Editing a minibinder against a Nitrososphaerota ferrochelatase

The binder covers a mostly helical surface of ferrochelatase from Nitrososphaerota, where leucine, valine and aromatic side chains lie among polar ones and an adjoining loop. The 92-residue minibinder meets this surface with its first and second helices. All structures here are models, and computation, not measurement, decides whether an edit strengthens, weakens or maintains binding.

Target sequence: MLPKNGYHYDRLKSSLERALSVLGDSSKQNLLLYLTTHGISFEEGQCSVAEIENALRRVFGSGSTIITDRMHRELQSIPE

Starting binder: SNEEEKNEAILISIFRLLYHVKMYYDENGEKLSKIAKKFIKKGEKIALKLIKNPGEELSEKDKKELIKILDELAKEKPKFAEEVEELKELLQ

This is the structural model for those sequences.
């Protein structure tokens, strides 16, 4: 019926894209493609925040926290 | 395979350096230098090749061209020297 987390599919992808905007379009698309080839499915609504965070940590190490913190804040705009 | 593992390490190192270079110029409001533009262009091209062909060894031409660009980048911006050496080690 709904994607896995209902509201997270569209917000996850858009939040990640905004967090990666400093890379520019080509590098962003390359990274998104890399994530897809490593099991992140943005098109099926089956990715989780944890999977994205783990993948970003693999690529960026501890520096990934800046990216993941921004994603979390946008996903948790109203956690109540 | 050994080549896939090596290519994965190369790809990750390229992504890290691309990110750090872009962040540096963005945070400082600085216009990209000629060598930074060369690195971004070549790095993006090689990254795409490795994503699409993870089991194929990079050509010697691509390795040598990237190494030359990396040396110039580190000379221009010594703050990148450690990451440049890490990537060069993987390419050799």
């Amino acid at each position: 019926m709904l994607p896995k987390n209902g509201y997270h599919y569209d917000r996850l992808k858009s939040s990640l894209e905004r967090a990666l905007s400093v890379l520019g379009d080509s590098s962003k698309q390359n990274l998104l493609l890399y994530l897809t080839t490593h099991g992140i499915s943005f098109e099926e609504g089956q990715c989780s925040v944890a999977e994205i965070e783990n993948a970003l940590r693999r690529v960026f190490g501890s520096g990934s926290t800046i990216i993941t913190d921004r994603m979390h804040r946008e996903l948790q705009s109203i956690p109540e | 395979s050994n080549e896939e593992e090596k290519n994965e390490a190369i790809l990750i190192s390229i992504f890290r350096l691309l990110y750090h270079v872009k962040m540096y110029y963005d945070e400082n409001g600085e216009k990209l230098s000629k060598i930074a533009k060369k690195f971004i262009k070549k790095g993006e091209k090689i990254a795409l090749k490795l994503i699409k062909n993870p089991g194929e060894e990079l050509s010697e031409k691509d390795k040598k061209e990237l190494i030359k660009i990396l040396d110039e980048l580190a000379k221009e911006k010594p703050k990148f020297a450690e990451e440049v050496e890490e990537l060069k080690e993987l390419l050799q």

Each variant makes one edit to the binder and is compared with the incumbent, the best design so far, which at first is the starting binder.

1. Q: Phe15, in the binder's first helix, rests against target Asn30, Leu31, Tyr34 and Val59. What does p.Phe15Ser do? A: Predicted binding is much weaker, and the variant has no reliable placement. Serine is probably too small and polar to fill the space the ring occupies.

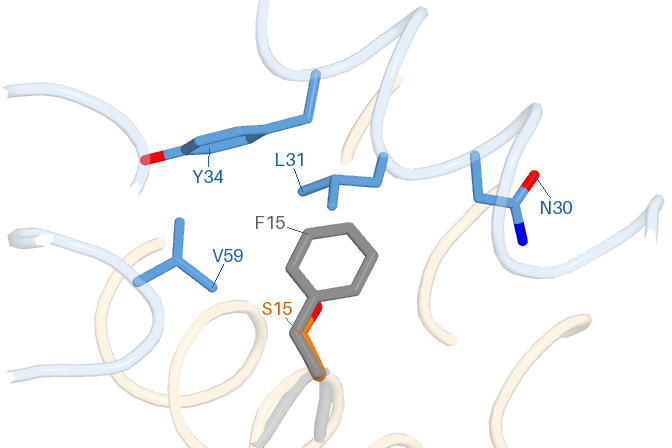
The p.Phe15Ser variant is laid onto the incumbent's pose, with the old side chain gray, the new one orange, and target Asn30, Leu31, Tyr34 and Val59 blue. Throughout, dashed lines are the polar contacts of just the one model drawn; the text counts only contacts that most of the models share.

2. Q: Glu8, also in the first helix, hydrogen-bonds to target Tyr34 and His38 and leans on the tyrosine. How does p.Glu8Gln compare? A: It ranks lower, and its position on the target is uncertain. Glutamine keeps the shape but loses the charge, suggesting that these partners prefer a carboxylate.

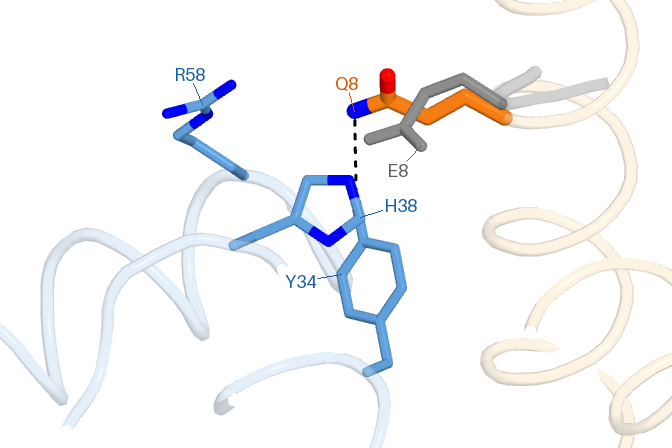
The p.Glu8Gln edit is shown with target Tyr34, His38 and Arg58.

3. Q: In the second helix, Glu44 touches target Ser26 and hydrogen-bonds to Ser27's side chain and backbone, while its own backbone bonds to target Asn30. What follows from p.Glu44Ile? A: A large predicted loss, with no dependable pose. Isoleucine's side chain cannot hydrogen-bond, which likely matters on so polar a patch.

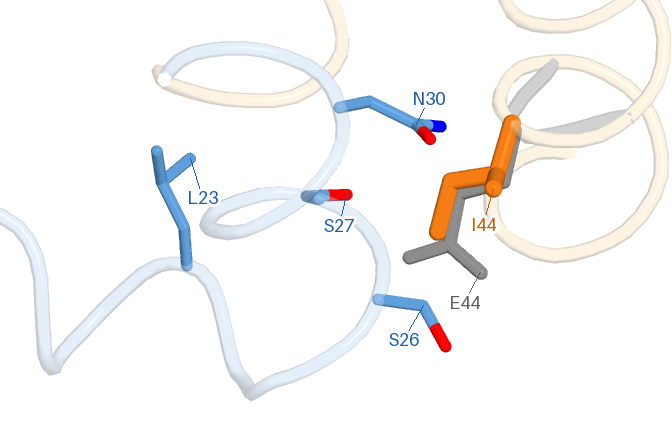
The p.Glu44Ile variant is laid onto the incumbent's pose near target Ser26, Ser27 and Asn30.

4. Q: Arg16, in the first helix, lies against target Val59 and Phe60 and hydrogen-bonds to the backbone of Arg58 and Val59. How does p.Arg16Phe fare? A: The edit is expected to hurt, and the docking becomes uncertain. A ring could offer nonpolar contact, but presumably cannot make up for arginine's hydrogen bonds.

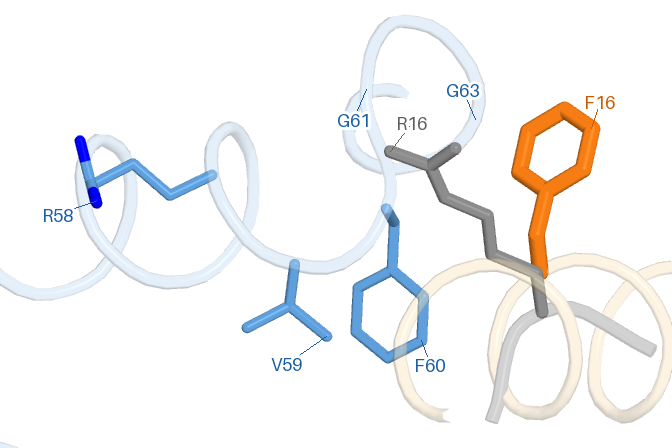
The p.Arg16Phe edit is shown with target Arg58, Val59 and Phe60.

5. Q: What happens when p.Glu8Met replaces the binder's partner for target Tyr34 and His38? A: The variant ranks far lower and lacks a trustworthy pose. Methionine gives up both charge and good hydrogen bonding, which may explain a larger loss than glutamine's.

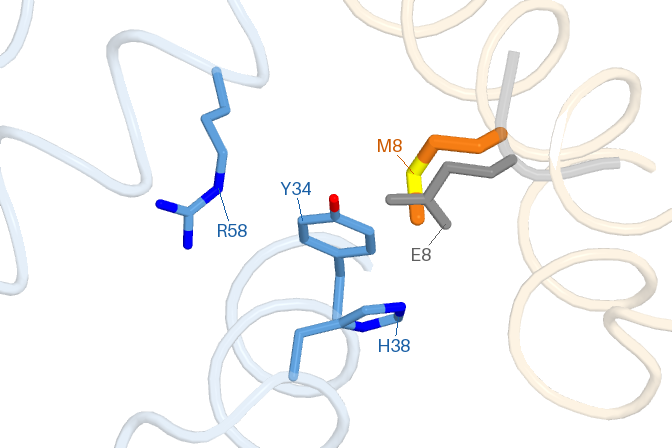
The p.Glu8Met edit is shown with target Tyr34, His38 and Arg58.

6. Q: Glu44 meets target Ser26, Ser27 and Asn30. What is the effect of p.Glu44Pro? A: It is predicted to destabilize the complex, and no clear pose emerges. Proline also lacks a polar side chain, a likely cause, though why it costs less than isoleucine is unclear.

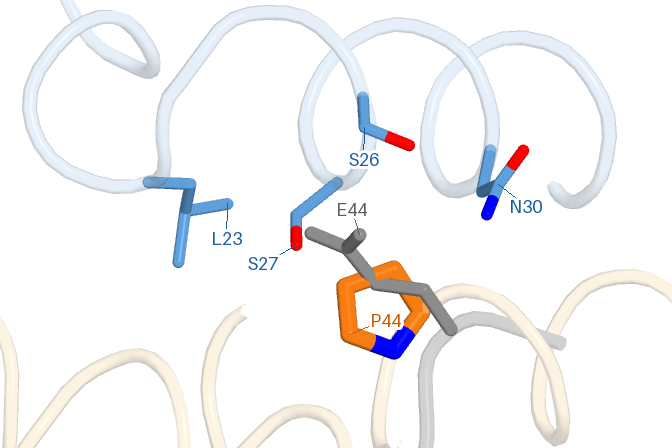
The p.Glu44Pro edit is shown with target Ser26, Ser27 and Asn30.

7. Q: Ile51, in the second helix, nestles against target Asn30, Leu33 and Tyr34. How does p.Ile51Pro rank? A: Far lower, with its placement unresolved. Proline probably both distorts the helix and removes useful nonpolar bulk.

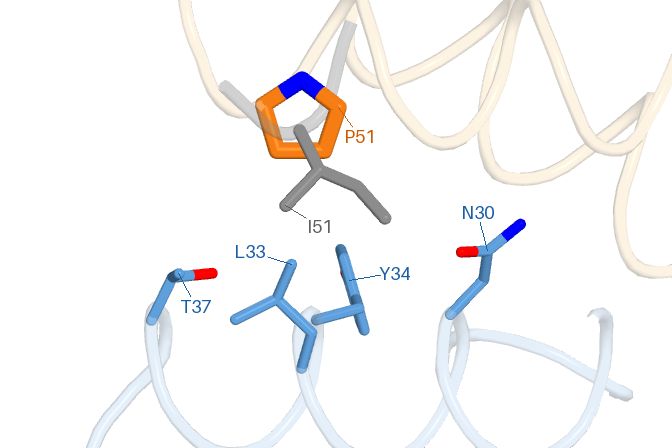
The p.Ile51Pro variant is laid onto the incumbent's pose near target Asn30, Leu33 and Tyr34.

8. Q: Lys22, in the first helix, touches Val22 and Leu23 of the target loop. What does p.Lys22Gln bring? A: A large predicted gain, making this variant the incumbent. Gln22 gives up target Val22, keeps Leu23, and hydrogen-bonds to Ser27 and the Gly24 backbone. Its amide, both donor and acceptor, seems well matched to the loop's polar edge, outweighing binder Arg16's lost bond to the target Arg58 backbone.

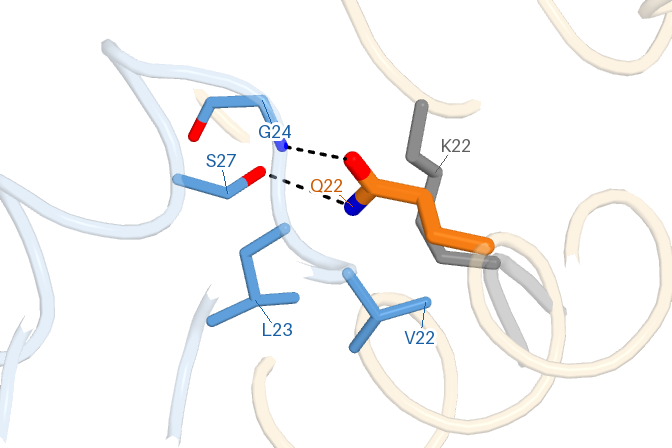
The p.Lys22Gln edit is shown with target Val22, Leu23, Gly24 and Ser27.

9. Q: Glu3, early in the first helix, makes no lasting contact with the target. What comes of p.Glu3Gln? A: Predicted binding is much weaker. Gln3 has no steady partner on the target either, so the contacts leave this result unexplained.

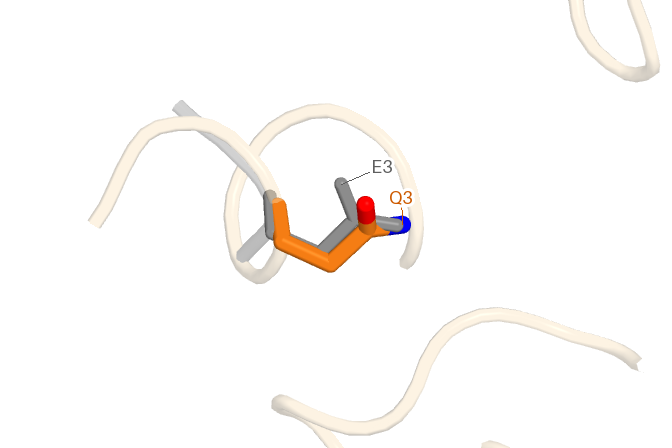
The p.Glu3Gln edit is shown, with no target residue near enough to draw.

10. Q: Leu11, in the first helix, sits against target Tyr34. How does p.Leu11Met do? A: It is expected to hurt considerably, leaving the pose in doubt. Both residues are nonpolar, so leucine's compact, branched shape may be what suits the ring.

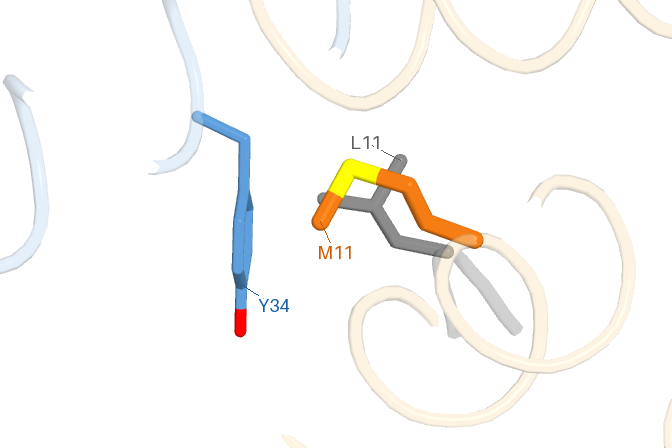
The p.Leu11Met edit is shown with target Tyr34.

11. Q: Ala47, in the second helix, only grazes target Asn30. What results from p.Ala47Met? A: The variant ranks much lower. Met47 presses on Asn30, while binder Phe15 trades target Asn30 and Tyr34 for Leu23 and Phe60. Binder Glu8 loses its bond to target His38 and forms a salt bridge with Arg58. The added bulk apparently pushes the binder out of its better seat.

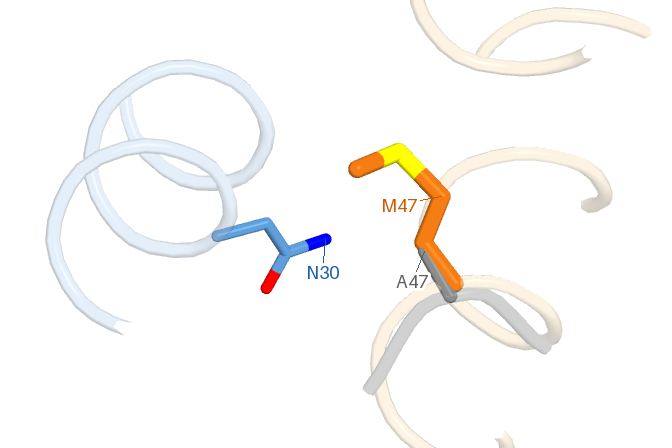
The p.Ala47Met edit is shown with target Asn30.

12. Q: Phe15 lies among target Asn30, Leu31, Tyr34 and Val59. What is predicted for p.Phe15Arg? A: A large loss, with no settled pose. Arginine is big but charged, so together with the serine result it suggests this site needs nonpolar bulk.

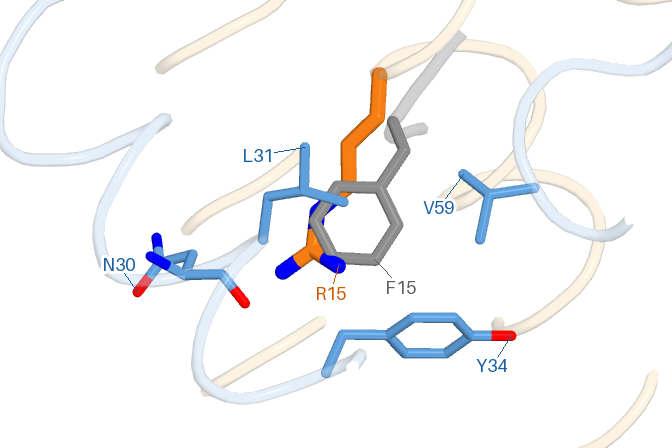
The p.Phe15Arg edit is shown with target Asn30, Leu31, Tyr34 and Val59.

13. Q: How does p.Leu11His affect the complex, given that leucine contacts target Tyr34? A: It is predicted to destabilize it greatly, and the placement is unreliable. Histidine is flat and more polar, and like methionine it probably cannot reproduce leucine's fit.

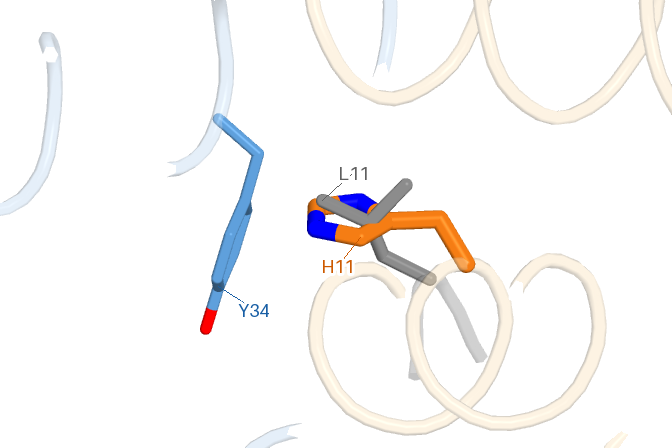
The p.Leu11His edit is shown with target Tyr34.

14. Q: Leu48, in the second helix, brushes target Asn30 and Leu33. Where does p.Leu48Val rank? A: Far below the incumbent. Val48 retains only a faint contact with Asn30. So small a change hardly explains the loss, though valine's lower helix propensity may contribute.

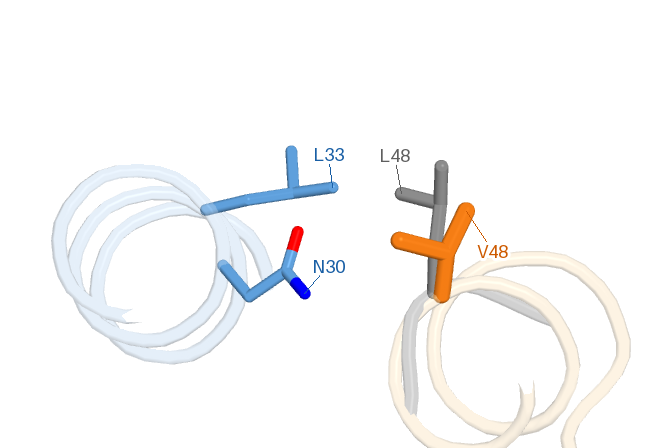
The p.Leu48Val edit is shown with target Asn30 and Leu33.

15. Q: Glu44 hydrogen-bonds to target Ser27 and Asn30. What does p.Glu44Arg do there? A: Predicted binding is far weaker, with no convincing pose. Arginine is longer and donates hydrogen bonds where glutamate accepts them, a likely mismatch for Ser27.

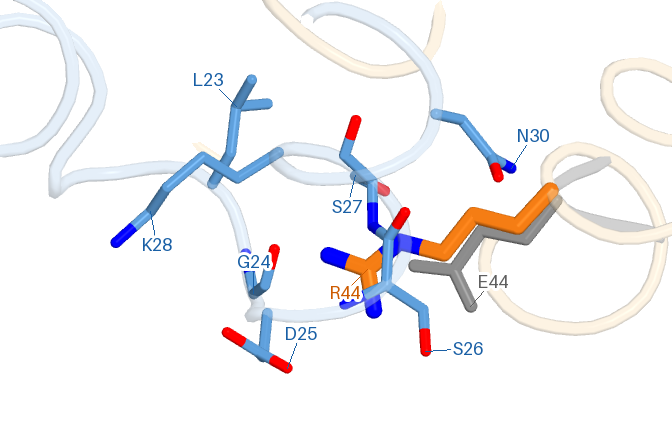
The p.Glu44Arg variant is laid onto the incumbent's pose near target Ser26, Ser27 and Asn30.

16. Q: In the incumbent, first-helix Met23 makes only glancing contact with target Val22. How does p.Met23Ala fare? A: It is expected to help, and this variant, which retains Gln22, becomes the incumbent. Ala23 sits against Val22, suggesting that a small, helix-favoring residue lets the loop settle closer.

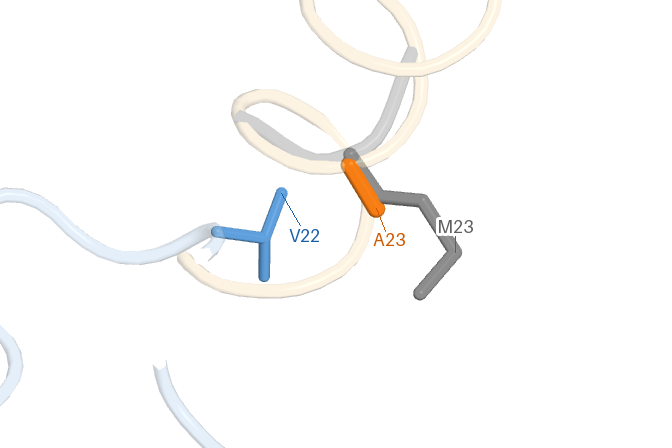
The p.Met23Ala edit is shown with target Val22.

17. Q: Asp26, farther along the first helix, also touches target Val22. What is the outcome of p.Asp26Phe? A: Predicted binding is essentially unchanged, so the incumbent stays. Phe26 touches the same valine, hinting that this position tolerates quite different chemistry.

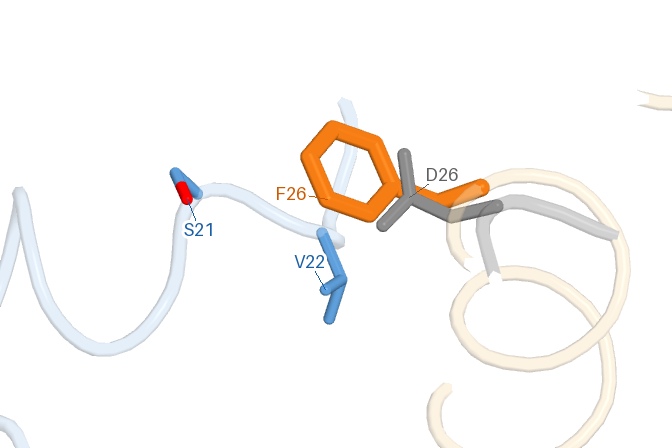
The p.Asp26Phe edit is shown with target Ser21 and Val22.

18. Q: Glu44 contacts target Ser26, Ser27 and Asn30, including Ser27's backbone. What does p.Glu44Thr yield? A: A large predicted loss. Thr44 keeps the Ser26 contact and the bonds to Asn30 and Ser27's side chain, but not to Ser27's backbone. Binder Gln22 loses its bonds to target Gly24 and Ser27, and binder Ala23 leaves target Val22. New contacts, binder Gln22 with target Val22 and binder Leu48 with target Asn30, apparently do not compensate. Glutamate's reach and charge seem to support the surrounding network.

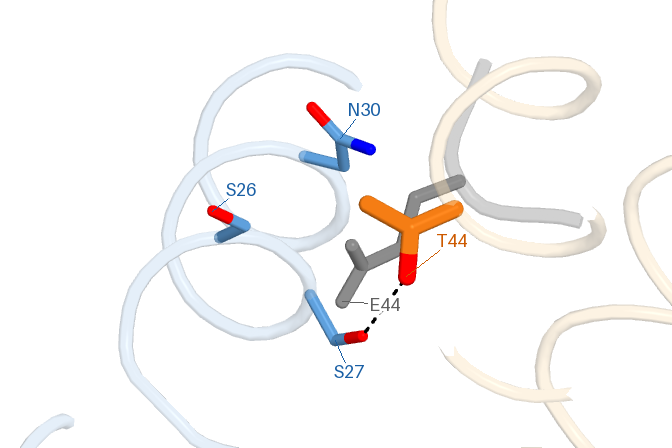
The p.Glu44Thr edit is shown with target Ser26, Ser27 and Asn30.

The best design is variant 16, carrying p.Lys22Gln and p.Met23Ala. It ranks far above the starting binder, and its interface is modelled with confidence.

Final binder: SNEEEKNEAILISIFRLLYHVQAYYDENGEKLSKIAKKFIKKGEKIALKLIKNPGEELSEKDKKELIKILDELAKEKPKFAEEVEELKELLQ

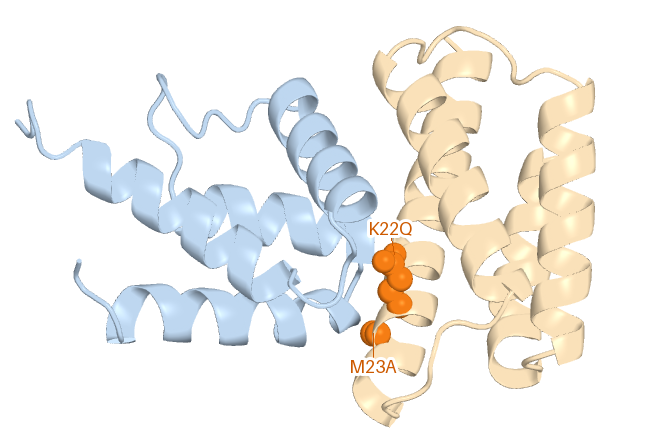
The final complex shows the target in pale blue, the binder in pale orange, and the changed side chains at binder positions 22 and 23 as orange spheres.

The predictions favor a nonpolar core on the binder: an aromatic Phe15 between target Leu31, Tyr34 and Val59, with branched Leu11 and Ile51 against Tyr34. Binder Ile12 and Tyr19 extend this core toward target Val59 and Phe60, though neither is tested here.

Around the core, they favor specific polar partners: Glu8 for target Tyr34 and His38, Arg16 for the target Val59 backbone, and Glu44 with Gln22 for target Ser27 and the neighboring loop. Binder positions 23 and 47 do better with small alanine than with methionine, while position 26 accepts aspartate or phenylalanine.

They argue against shrinking or charging position 15, replacing either interface glutamate, or putting proline in the second helix. Even mild edits to binder Glu3, Leu11 and Leu48 bring large predicted losses, so neither similar chemistry nor sparse contact marks a position as free to change.